# Antibody mutations at the surface of UPF0235 protein G0Q06_12725

The target was the bacterial UPF0235 protein G0Q06_12725: MSRRISVRVIPNAGRDQVVGLHDGVLKIKLQAVPEDGKANKALCELLAKHFGCLKRKVTIVAGEKSRNKVIEVPGEISLL

The starting antibody Fv, with its heavy chain (HC) and light chain (LC) each numbered sequentially: VH: EVQLVESGGGLVQPGGSLRLSCAASGFTISNYFIHWVRQAPGKGLEWVARIALYEGSTNYADSVKGRFTISADTSKNTAYLQMNSLRAEDTAVYYCARSDIYVGGFTFDYWGQGTLVTVSS VL: DIQMTQSPSSLSASVGDRVTITCRASQDFDGFAAWYQQKPGKAPKLLIYSNKLLQSGVPSRFSGSGSGTDFTLTISSLQPEDFATYYCQQTGIAPPTFGQGTKVEIK

A model of the two together, with the target as the first chain:
């Protein structure tokens, strides 16, 4: 079963980092500049590493062109 | 089956108090945000308050700050809204609603059927 | 606070019609919208969240679109049970705020 989570991307950061969950949103720092498929690819790779799952299992289902996104992940992973 | 059941509404004079209850079943309230949303007769929806048991926080609409208190009893799986210093403009159906702590704090996926509060002289 | 303005405030349509309801935020809040259906005497029911995601158990004739300040709910083929008032809501900034509602009447 998959699960959906809200993320907010903070672009132009010094490094890629999962910052933490606040008010129902997982805050993410990315070095990548906003806009383009490369930033979205970097996001999914970072989250896959963070959750310990295959990167193809981490997909953006809403907000592809926004800093606020909804991500689908495998349902068995721990989010906290 | 996820359910939210509100109770405690009624008729009260201006300046009076009421306590509303929201009994939850089919889920554990400590794993979600619990909200109160109200609707005056014939009007739209207004968010009132939120309790976030996961984070230990509460939030209120400006219109009710200082008068209303949201709380919860996890052993009873029940949230509460204490309403003091009631005014005529507080007359509404009060809904209890939940939102998922992982999909934004303000998307209300389940609602109770509401309890009517009438504030009248 | 973000004001959400729905259009139209009411409409009448026949069974089978395509219905479109729009919602505009008073400013770009860089967030998501949700849509609710409310029938007389009943609580609201979530239809669409995060602009376009369909809530479980909601018929696929309901769809959402839009971003930024402009959001749309579409009913592709109106059914008799879709007679209701529809509300949009911004979910991005506290306090969450709702549109004033759109009443859909079936002829």
């Amino acid at each position: 079963m998959s699960r959906r989570i809200s993320v907010r991307v903070i672009p132009n950061a010094g490094r890629d980092q999962v910052v933490g969950l606040h008010d129902g949103v997982l805050k993410i720092k990315l070095q990548a500049v906003p806009e383009d498929g490369k930033a979205n690819k970097a996001l999914c790779e970072l989250l896959a590493k963070h959750f310990g799952c295959l990167k193809r299992k981490v997909t953006i289902v809403a907000g592809e062109k926004s800093r606020n996104k909804v991500i689908e992940v495998p349902g068995e992973i721990s989010l906290l | 089956e996820v359910q939210l059941v509100e109770s405690g509404g009624g008729l009260v004079q201006p300046g009076g108090s009421l306590r509303l209850s929201c009994a939850a079943s089919g889920f554990t309230i400590s794993n979600y945000f619990i909200h109160w949303v109200r609707q005056a007769p014939g009007k739209g929806l207004e968010w009132v308050a939120r309790i976030a048991l996961y984070e230990g926080s509460t939030n209120y609409a400006d219109s009710v700050k200082g008068r209303f208190t949201i709380s919860a009893d996890t052993s009873k799986n029940t949230a509460y809204l204490q309403m003091n210093s009631l005014r005529a403009e507080d007359t509404a159906v009060y809904y209890c609603a939940r939102s998922d702590i992982y999909v934004g704090g303000f998307t209300f996926d389940y609602w109770g059927q509401g309890t009517l509060v009438t504030v009248s002289s | 606070d973000i004001q959400m303005t729905q259009s139209p405030s009411s409409l009448s349509a026949s069974v089978g019609d395509r219905v479109t309801i729009t919602c505009r935020a008073s400013q770009d809040f860089d967030g998501f919208a949700a849509w609710y259906q409310q029938k007389p005497g009943k609580a609201p029911k979530l239809l669409i969240y995060s602009n376009k995601l369909l809530q479980s158990g909601v018929p696929s004739r309901f769809s959402g679109s839009g971003s930024g300040t402009d959001f749309t709910l579409t009913i592709s083929s109106l059914q008799p049970e879709d007679f209701a008032t529809y509300y949009c809501q911004q979910t991005g900034i506290a306090p969450p705020t709702f549109g004033q509602g759109t009443k859909v009447e079936i002829k």

Every structure and binding effect here is a plausible computed estimate, and none was measured.

## The heavy-chain loops and the target's Asp23–Gly24 loop

Round 1 tried HC S99A, and predicted affinity stayed about level. Neither serine nor alanine at this CDR-H3 position kept up a contact with the target, so the hydroxyl apparently contributed little. The starting design remained the baseline.

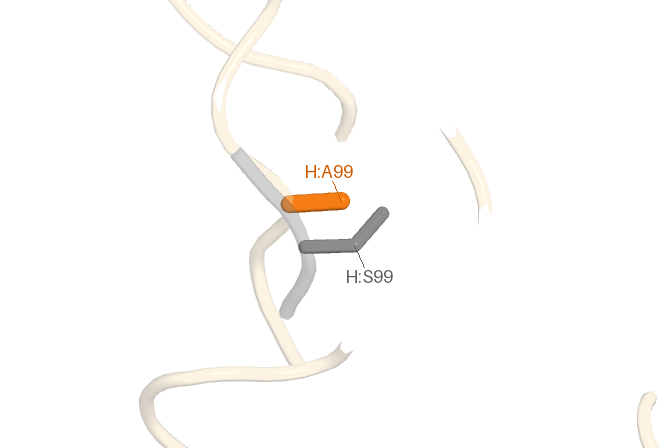
HC S99A is shown with the old side chain gray and the new one orange; target residues are blue in close-ups, but none was near enough to draw here. Throughout, dashed lines are the polar contacts of just the one model drawn; the text counts only contacts that most of the models share.

Round 2 combined HC R50Y + LC K52R, which the calculation strongly disfavored. HC Arg50 in CDR-H2 had formed a salt bridge with target Asp23, while LC Lys52 in CDR-L2 had rested on target Ala62 and paired with Glu64. The variant could not be placed reliably on the target, leaving its contacts unknown. Tyrosine removed a positive charge and arginine changed the shape of another, and either could have been responsible. Both were dropped.

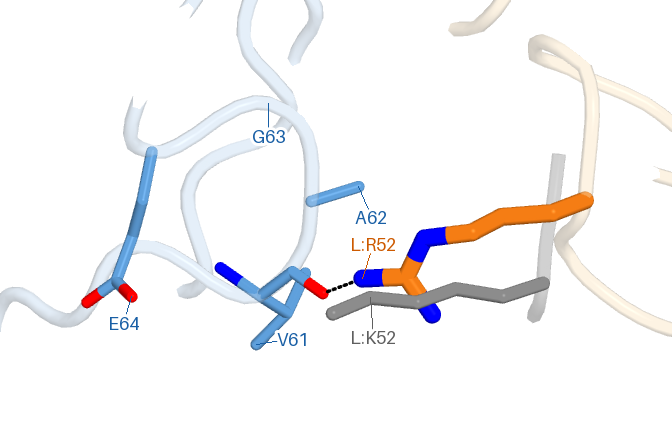
LC K52R is shown beside target Val61, Ala62, Gly63 and Glu64.

In round 3, HC G104R was predicted to weaken binding. HC Gly104 in CDR-H3 had used its backbone to hydrogen-bond with target Ser6 and the backbone of Gly24. No trustworthy binding geometry emerged for the arginine variant, which was discarded. Glycine lets main chains approach closely and adopt unusual angles, so a long side chain may have crowded the site or distorted the loop.

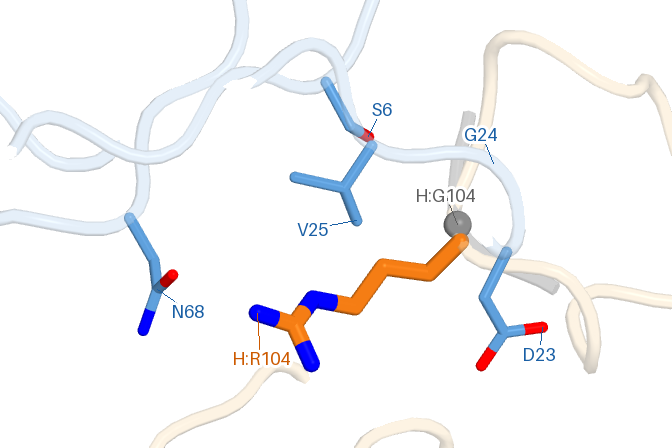
HC G104R is shown with target Ser6, Asp23, Gly24, Val25 and Asn68.

Round 4 introduced HC F33I, with essentially no change in predicted affinity. HC Phe33 in CDR-H1 had lain against target Asp23 and Gly24, whereas isoleucine reached only Asp23. An aromatic ring seemed unnecessary beside this polar loop. The baseline kept phenylalanine.

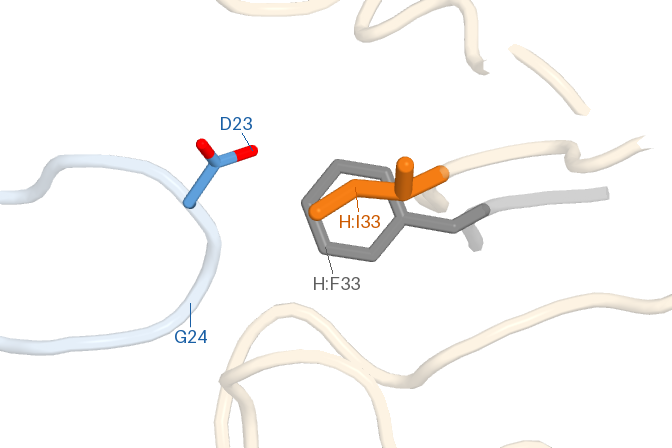
HC F33I is shown next to target Asp23 and Gly24.

## Around the target's Ser6 and Asn68 strands

Round 5 paired HC Y102L + HC G104V, and predicted affinity fell steeply. HC Tyr102 had made a main-chain hydrogen bond with target Ser6 and leaned on the hydrophobic Leu21, Leu79 and Leu80. HC Gly104 had bonded to target Ser6 and Gly24. The modelled complex was too uncertain to reveal new contacts, and the pair was rejected. Together with round 3, this suggested a need for glycine at HC 104, although the leucine's share could not be separated.

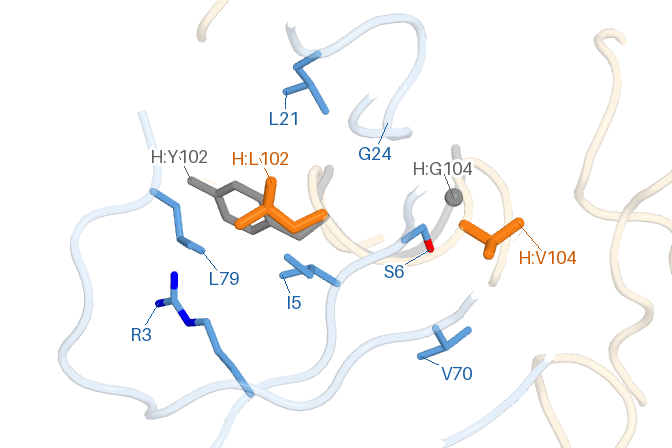
HC Y102L + HC G104V is shown among target residues including Ser6, Leu21, Gly24 and Leu79.

Round 6 tested HC F106S, which the calculation neither favored nor disfavored. This CDR-H3 position had no persistent target contact before or after, which probably explained why a large ring could give way to a small polar group. The starting design was still the baseline.

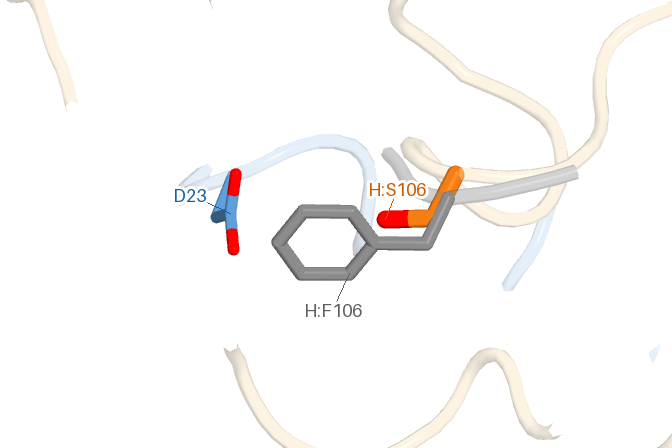
HC F106S is shown near target Asp23.

In round 7, HC Y102S + LC D30E was predicted to strengthen binding and became the baseline. HC Ser102 gave up the tyrosine's contacts with target Leu21, Leu79 and Leu80, settling against Arg4 while still bonding to Ser6 through its backbone. Its neighbor HC Ile101 gained contact with target Ile5 and a main-chain hydrogen bond with Ser6. HC Glu55 also met target His22, and HC Val103 left target Arg4.

In CDR-L1, LC Glu30 kept the backbone hydrogen bond to target Asn68, but lost the aspartate's salt bridges with Arg8 and Arg67 and its hydrogen bond to Ser66. One reading is that the smaller residue at HC 102 let CDR-H3 fit the target strand better, outweighing those losses, but neither mutation was tested alone.

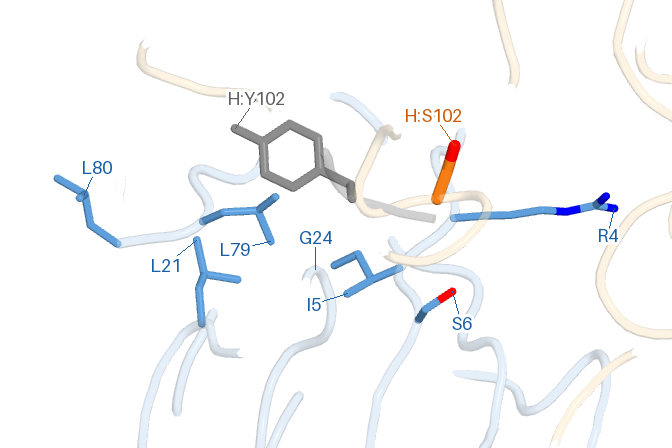
HC Y102S is shown with target residues including Arg4, Ile5, Ser6, Leu21, Leu79 and Leu80.

Round 8 brought LC F32L + LC L53Y, and the calculation disfavored it heavily. LC Phe32 in CDR-L1 had covered target Ala62, Gly63, Asn68, Lys69 and Val70, with LC Leu53 in CDR-L2 alongside on target Val61, Ala62 and Val70. The variant had no dependable placement and was set aside. Leucine may have covered the patch less well than a flat ring, or tyrosine may have been too bulky for the adjoining space.

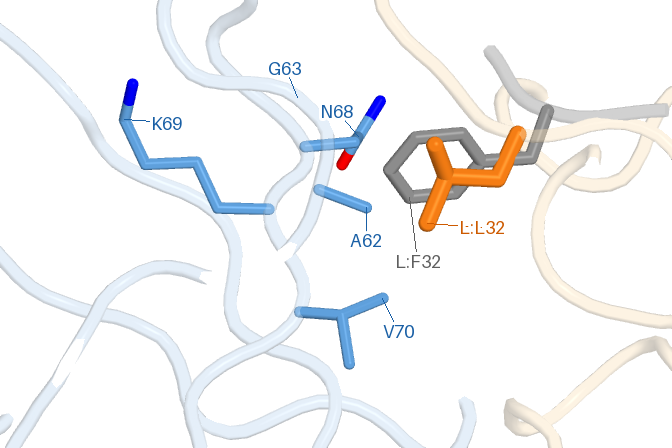
LC F32L is shown against target Ala62, Gly63, Asn68, Lys69 and Val70.

With HC I101V + HC F106Y in round 9, predicted affinity rose, and both mutations were carried forward. HC Val101 retained the isoleucine's backbone hydrogen bonds with target Ser6 and its hydrophobic contacts with Leu21, Val25 and Leu79, but no longer reached Ile5. HC Tyr106 just grazed target Asp23, where phenylalanine had made no lasting contact, and HC Gly104 lost its bond to target Ser6. Valine preserved the branched, nonpolar character suited to this patch, but the contacts did not explain the gain or show which mutation supplied it.

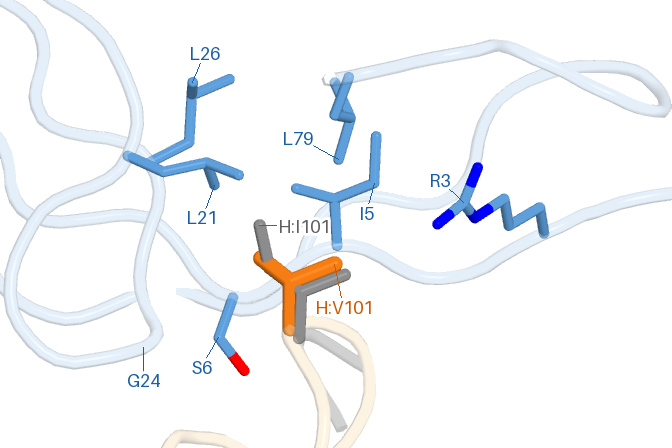
HC I101V is shown among target residues including Ile5, Ser6, Leu21, Leu26 and Leu79.

## The target's Leu21–Val25 and Val61–Val70 surfaces

Round 10 tried HC F33S, which was favored by the calculation and joined the baseline. The phenylalanine's contacts with target Asp23 and Gly24 disappeared, and serine made no stable ones in their place. The salt bridge from HC Arg50 to target Asp23 also went, as did hydrogen bonds from HC Glu55 and HC Gly105 to the backbone of target Gly24. Meanwhile, HC Gly104 regained its bond to target Ser6. Since the fairly bulky isoleucine had been neutral on an earlier baseline, a small or polar residue may have been what let CDR-H3 settle toward the strand.

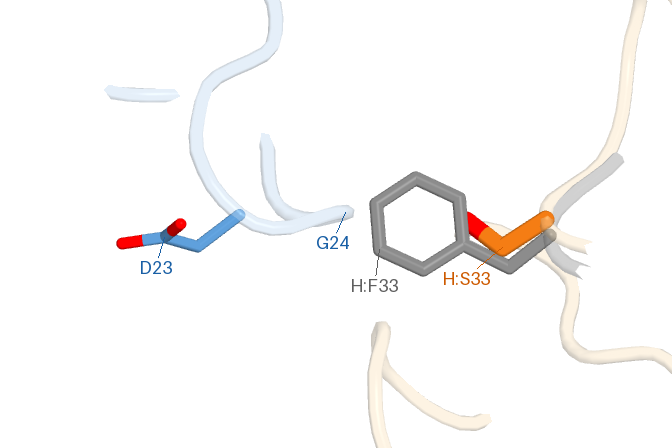
HC F33S is shown beside target Asp23 and Gly24.

Round 11 combined HC V103F + LC F32T and was predicted to weaken binding greatly, so the baseline stood. HC 103 only brushed target Ser6 with either side chain. LC Thr32, however, reduced the phenylalanine's broad footprint to a glancing contact with target Asn68. Packing was also lost between HC Asn31 and target Leu80, HC Val101 and target Val25, and HC Ser102 and target Arg4. Added contacts from HC Arg50 and HC Glu55 to the target's Asp23–Gly24 loop did not compensate. Loss of the LC ring was the likelier cause and would fit round 8, though neither round isolated it.

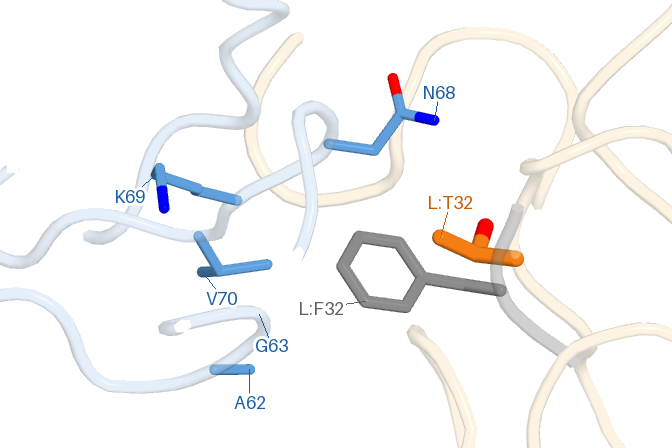
LC F32T is shown with target Ala62, Gly63, Asn68, Lys69 and Val70.

In round 12, HC G105Q + LC L53R made predicted affinity fall sharply and was not kept. HC Gly105 in CDR-H3 had skimmed target Asp23, Gly24 and Val25, and LC Leu53 had sat on target Val61, Ala62 and Val70. The prediction gave no reliable arrangement for the new complex. Glutamine may have lacked room beside the target loop, while arginine would have brought a charge to a nonpolar patch.

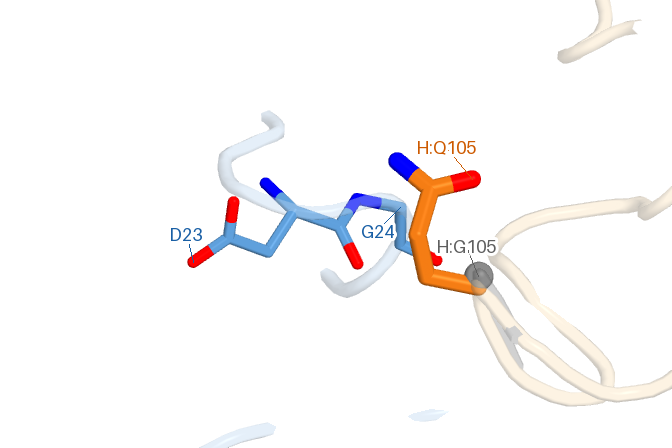
HC G105Q is shown near target Asp23 and Gly24, with the variant laid onto the baseline's pose.

Round 13 made HC Y54S, leaving predicted affinity much as it was. HC Tyr54 in CDR-H2 had rested on target Leu21, which serine scarcely reached. HC Glu55 picked up contact with that leucine and a hydrogen bond to the backbone of target Gly24, while HC Asn31 lost target Leu80 and HC Gly104 lost its bond to target Ser6. These shifts may have roughly cancelled. Tyrosine stayed in the baseline.

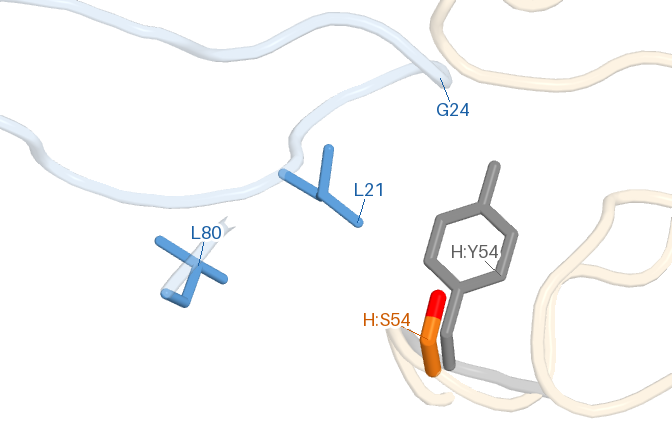
HC Y54S is shown with target Leu21, Gly24 and Leu80.

Round 14 tested LC G31D, and the calculation was largely indifferent. The CDR-L1 glycine had only grazed target Asn68, whereas aspartate packed against it. HC Tyr54 and HC Glu55 gained contacts with target Gly24, but HC Asn31 left target Leu80 and HC Ser102 lost its bond to target Ser6. There appeared to be room for a side chain at LC 31, with no clear benefit from this one, and it was not adopted.

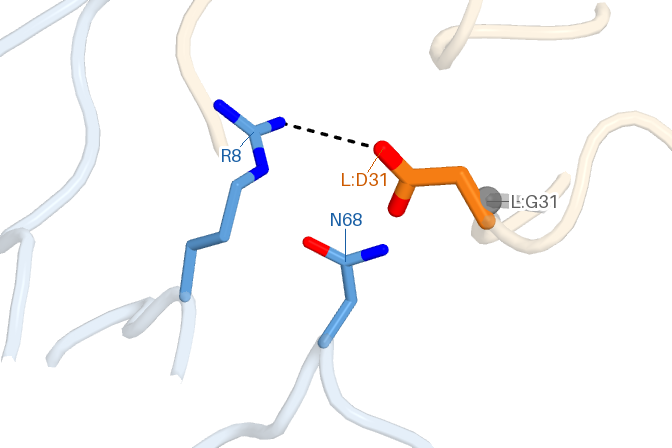
LC G31D is shown beside target Arg8 and Asn68.

Round 15 paired LC E30D + LC L53I, which was disfavored by the calculation and dropped. Restoring LC Asp30 kept the backbone bond to target Asn68, added further hydrogen bonding there and recovered the salt bridge with Arg8. LC Ile53 held on to target Ala62 and Val70 but lost the leucine's contact with Val61. Isoleucine branches closer to the backbone and may have fitted less well, although the aspartate could also have contributed. As in round 7, the design with salt bridging at LC 30 was the less favored one.

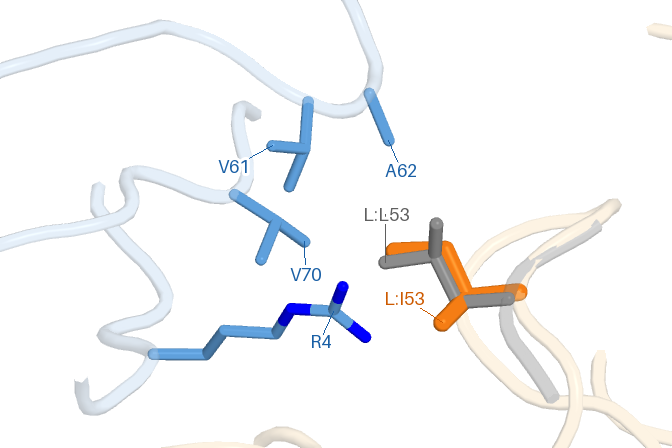
LC L53I is shown with target Arg4, Val61, Ala62 and Val70.

Round 16 introduced HC V101Q + HC V103I, and predicted affinity fell a long way. HC Gln101 preserved the backbone bonds to target Ser6 and the contacts with Leu21 and Leu79, but lost Val25. HC Ile103, like valine, hardly met target Ser6. LC Leu53 slipped off target Val61, while HC Arg50 and HC Tyr106 gained contacts with target Asp23. Placing a polar amide among hydrophobic side chains was a plausible cost, but extra bulk at HC 103, also present in round 11, could not be excluded. Neither mutation was kept.

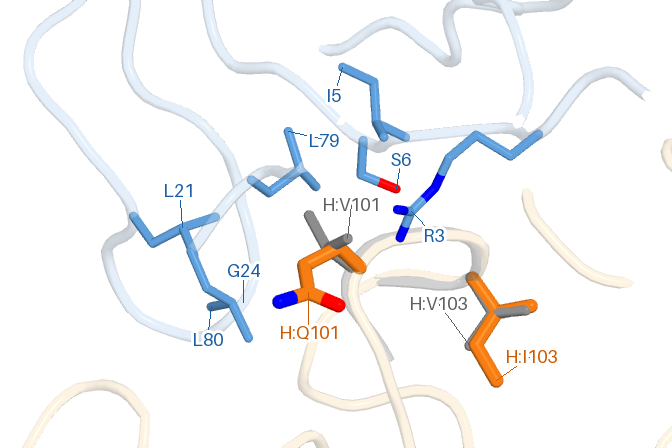
HC V101Q + HC V103I is shown among target residues including Ile5, Ser6, Leu21, Leu79 and Leu80.

## The interface as a whole

The best design was the baseline set in round 10, carrying HC F33S + HC I101V + HC Y102S + HC F106Y + LC D30E. The calculation strongly favored it over the start and modelled its interface with confidence.

Its sequence was: VH: EVQLVESGGGLVQPGGSLRLSCAASGFTISNYSIHWVRQAPGKGLEWVARIALYEGSTNYADSVKGRFTISADTSKNTAYLQMNSLRAEDTAVYYCARSDVSVGGYTFDYWGQGTLVTVSS VL: DIQMTQSPSSLSASVGDRVTITCRASQDFEGFAAWYQQKPGKAPKLLIYSNKLLQSGVPSRFSGSGSGTDFTLTISSLQPEDFATYYCQQTGIAPPTFGQGTKVEIK

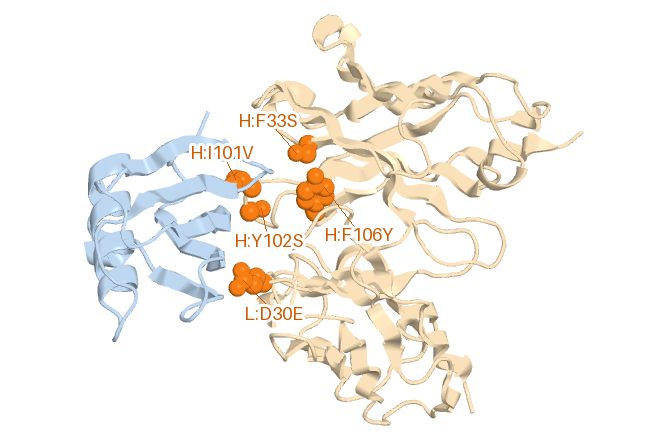
The whole final complex is shown with the target pale blue, the binder pale orange and the side chains that differ from the start as orange spheres.

The predictions favored a binder that held two neighboring surfaces. On one, the CDR-H3 backbone at HC 101, 102 and 104 hydrogen-bonded to target Ser6, while a compact hydrophobic residue at HC 101 met target Leu21, Val25 and Leu79. Small residues suited the surroundings: serine at HC 33 and 102, and glycine at HC 104 and 105. Of these, only HC 33 and 104 were tested alone.

On the other surface, the favored designs kept an aromatic ring at LC 32 and leucine at LC 53 over target Ala62 and Val70. They were supported by the LC Glu30 backbone bonding to target Asn68, and by framework LC Tyr49 bonding to target Arg4.

The predictions argued against enlarging HC Gly104 and, less certainly because the mutations came in pairs, against a polar residue at HC 101, more bulk at HC 103 or 105, and replacing LC Phe32 or LC Leu53. Changing HC Arg50 and LC Lys52 together was also costly. Extra salt bridges to target Asp23 or Arg8 were no guide to higher predicted affinity; the favored designs relied on backbone hydrogen bonds and well-fitted nonpolar side chains.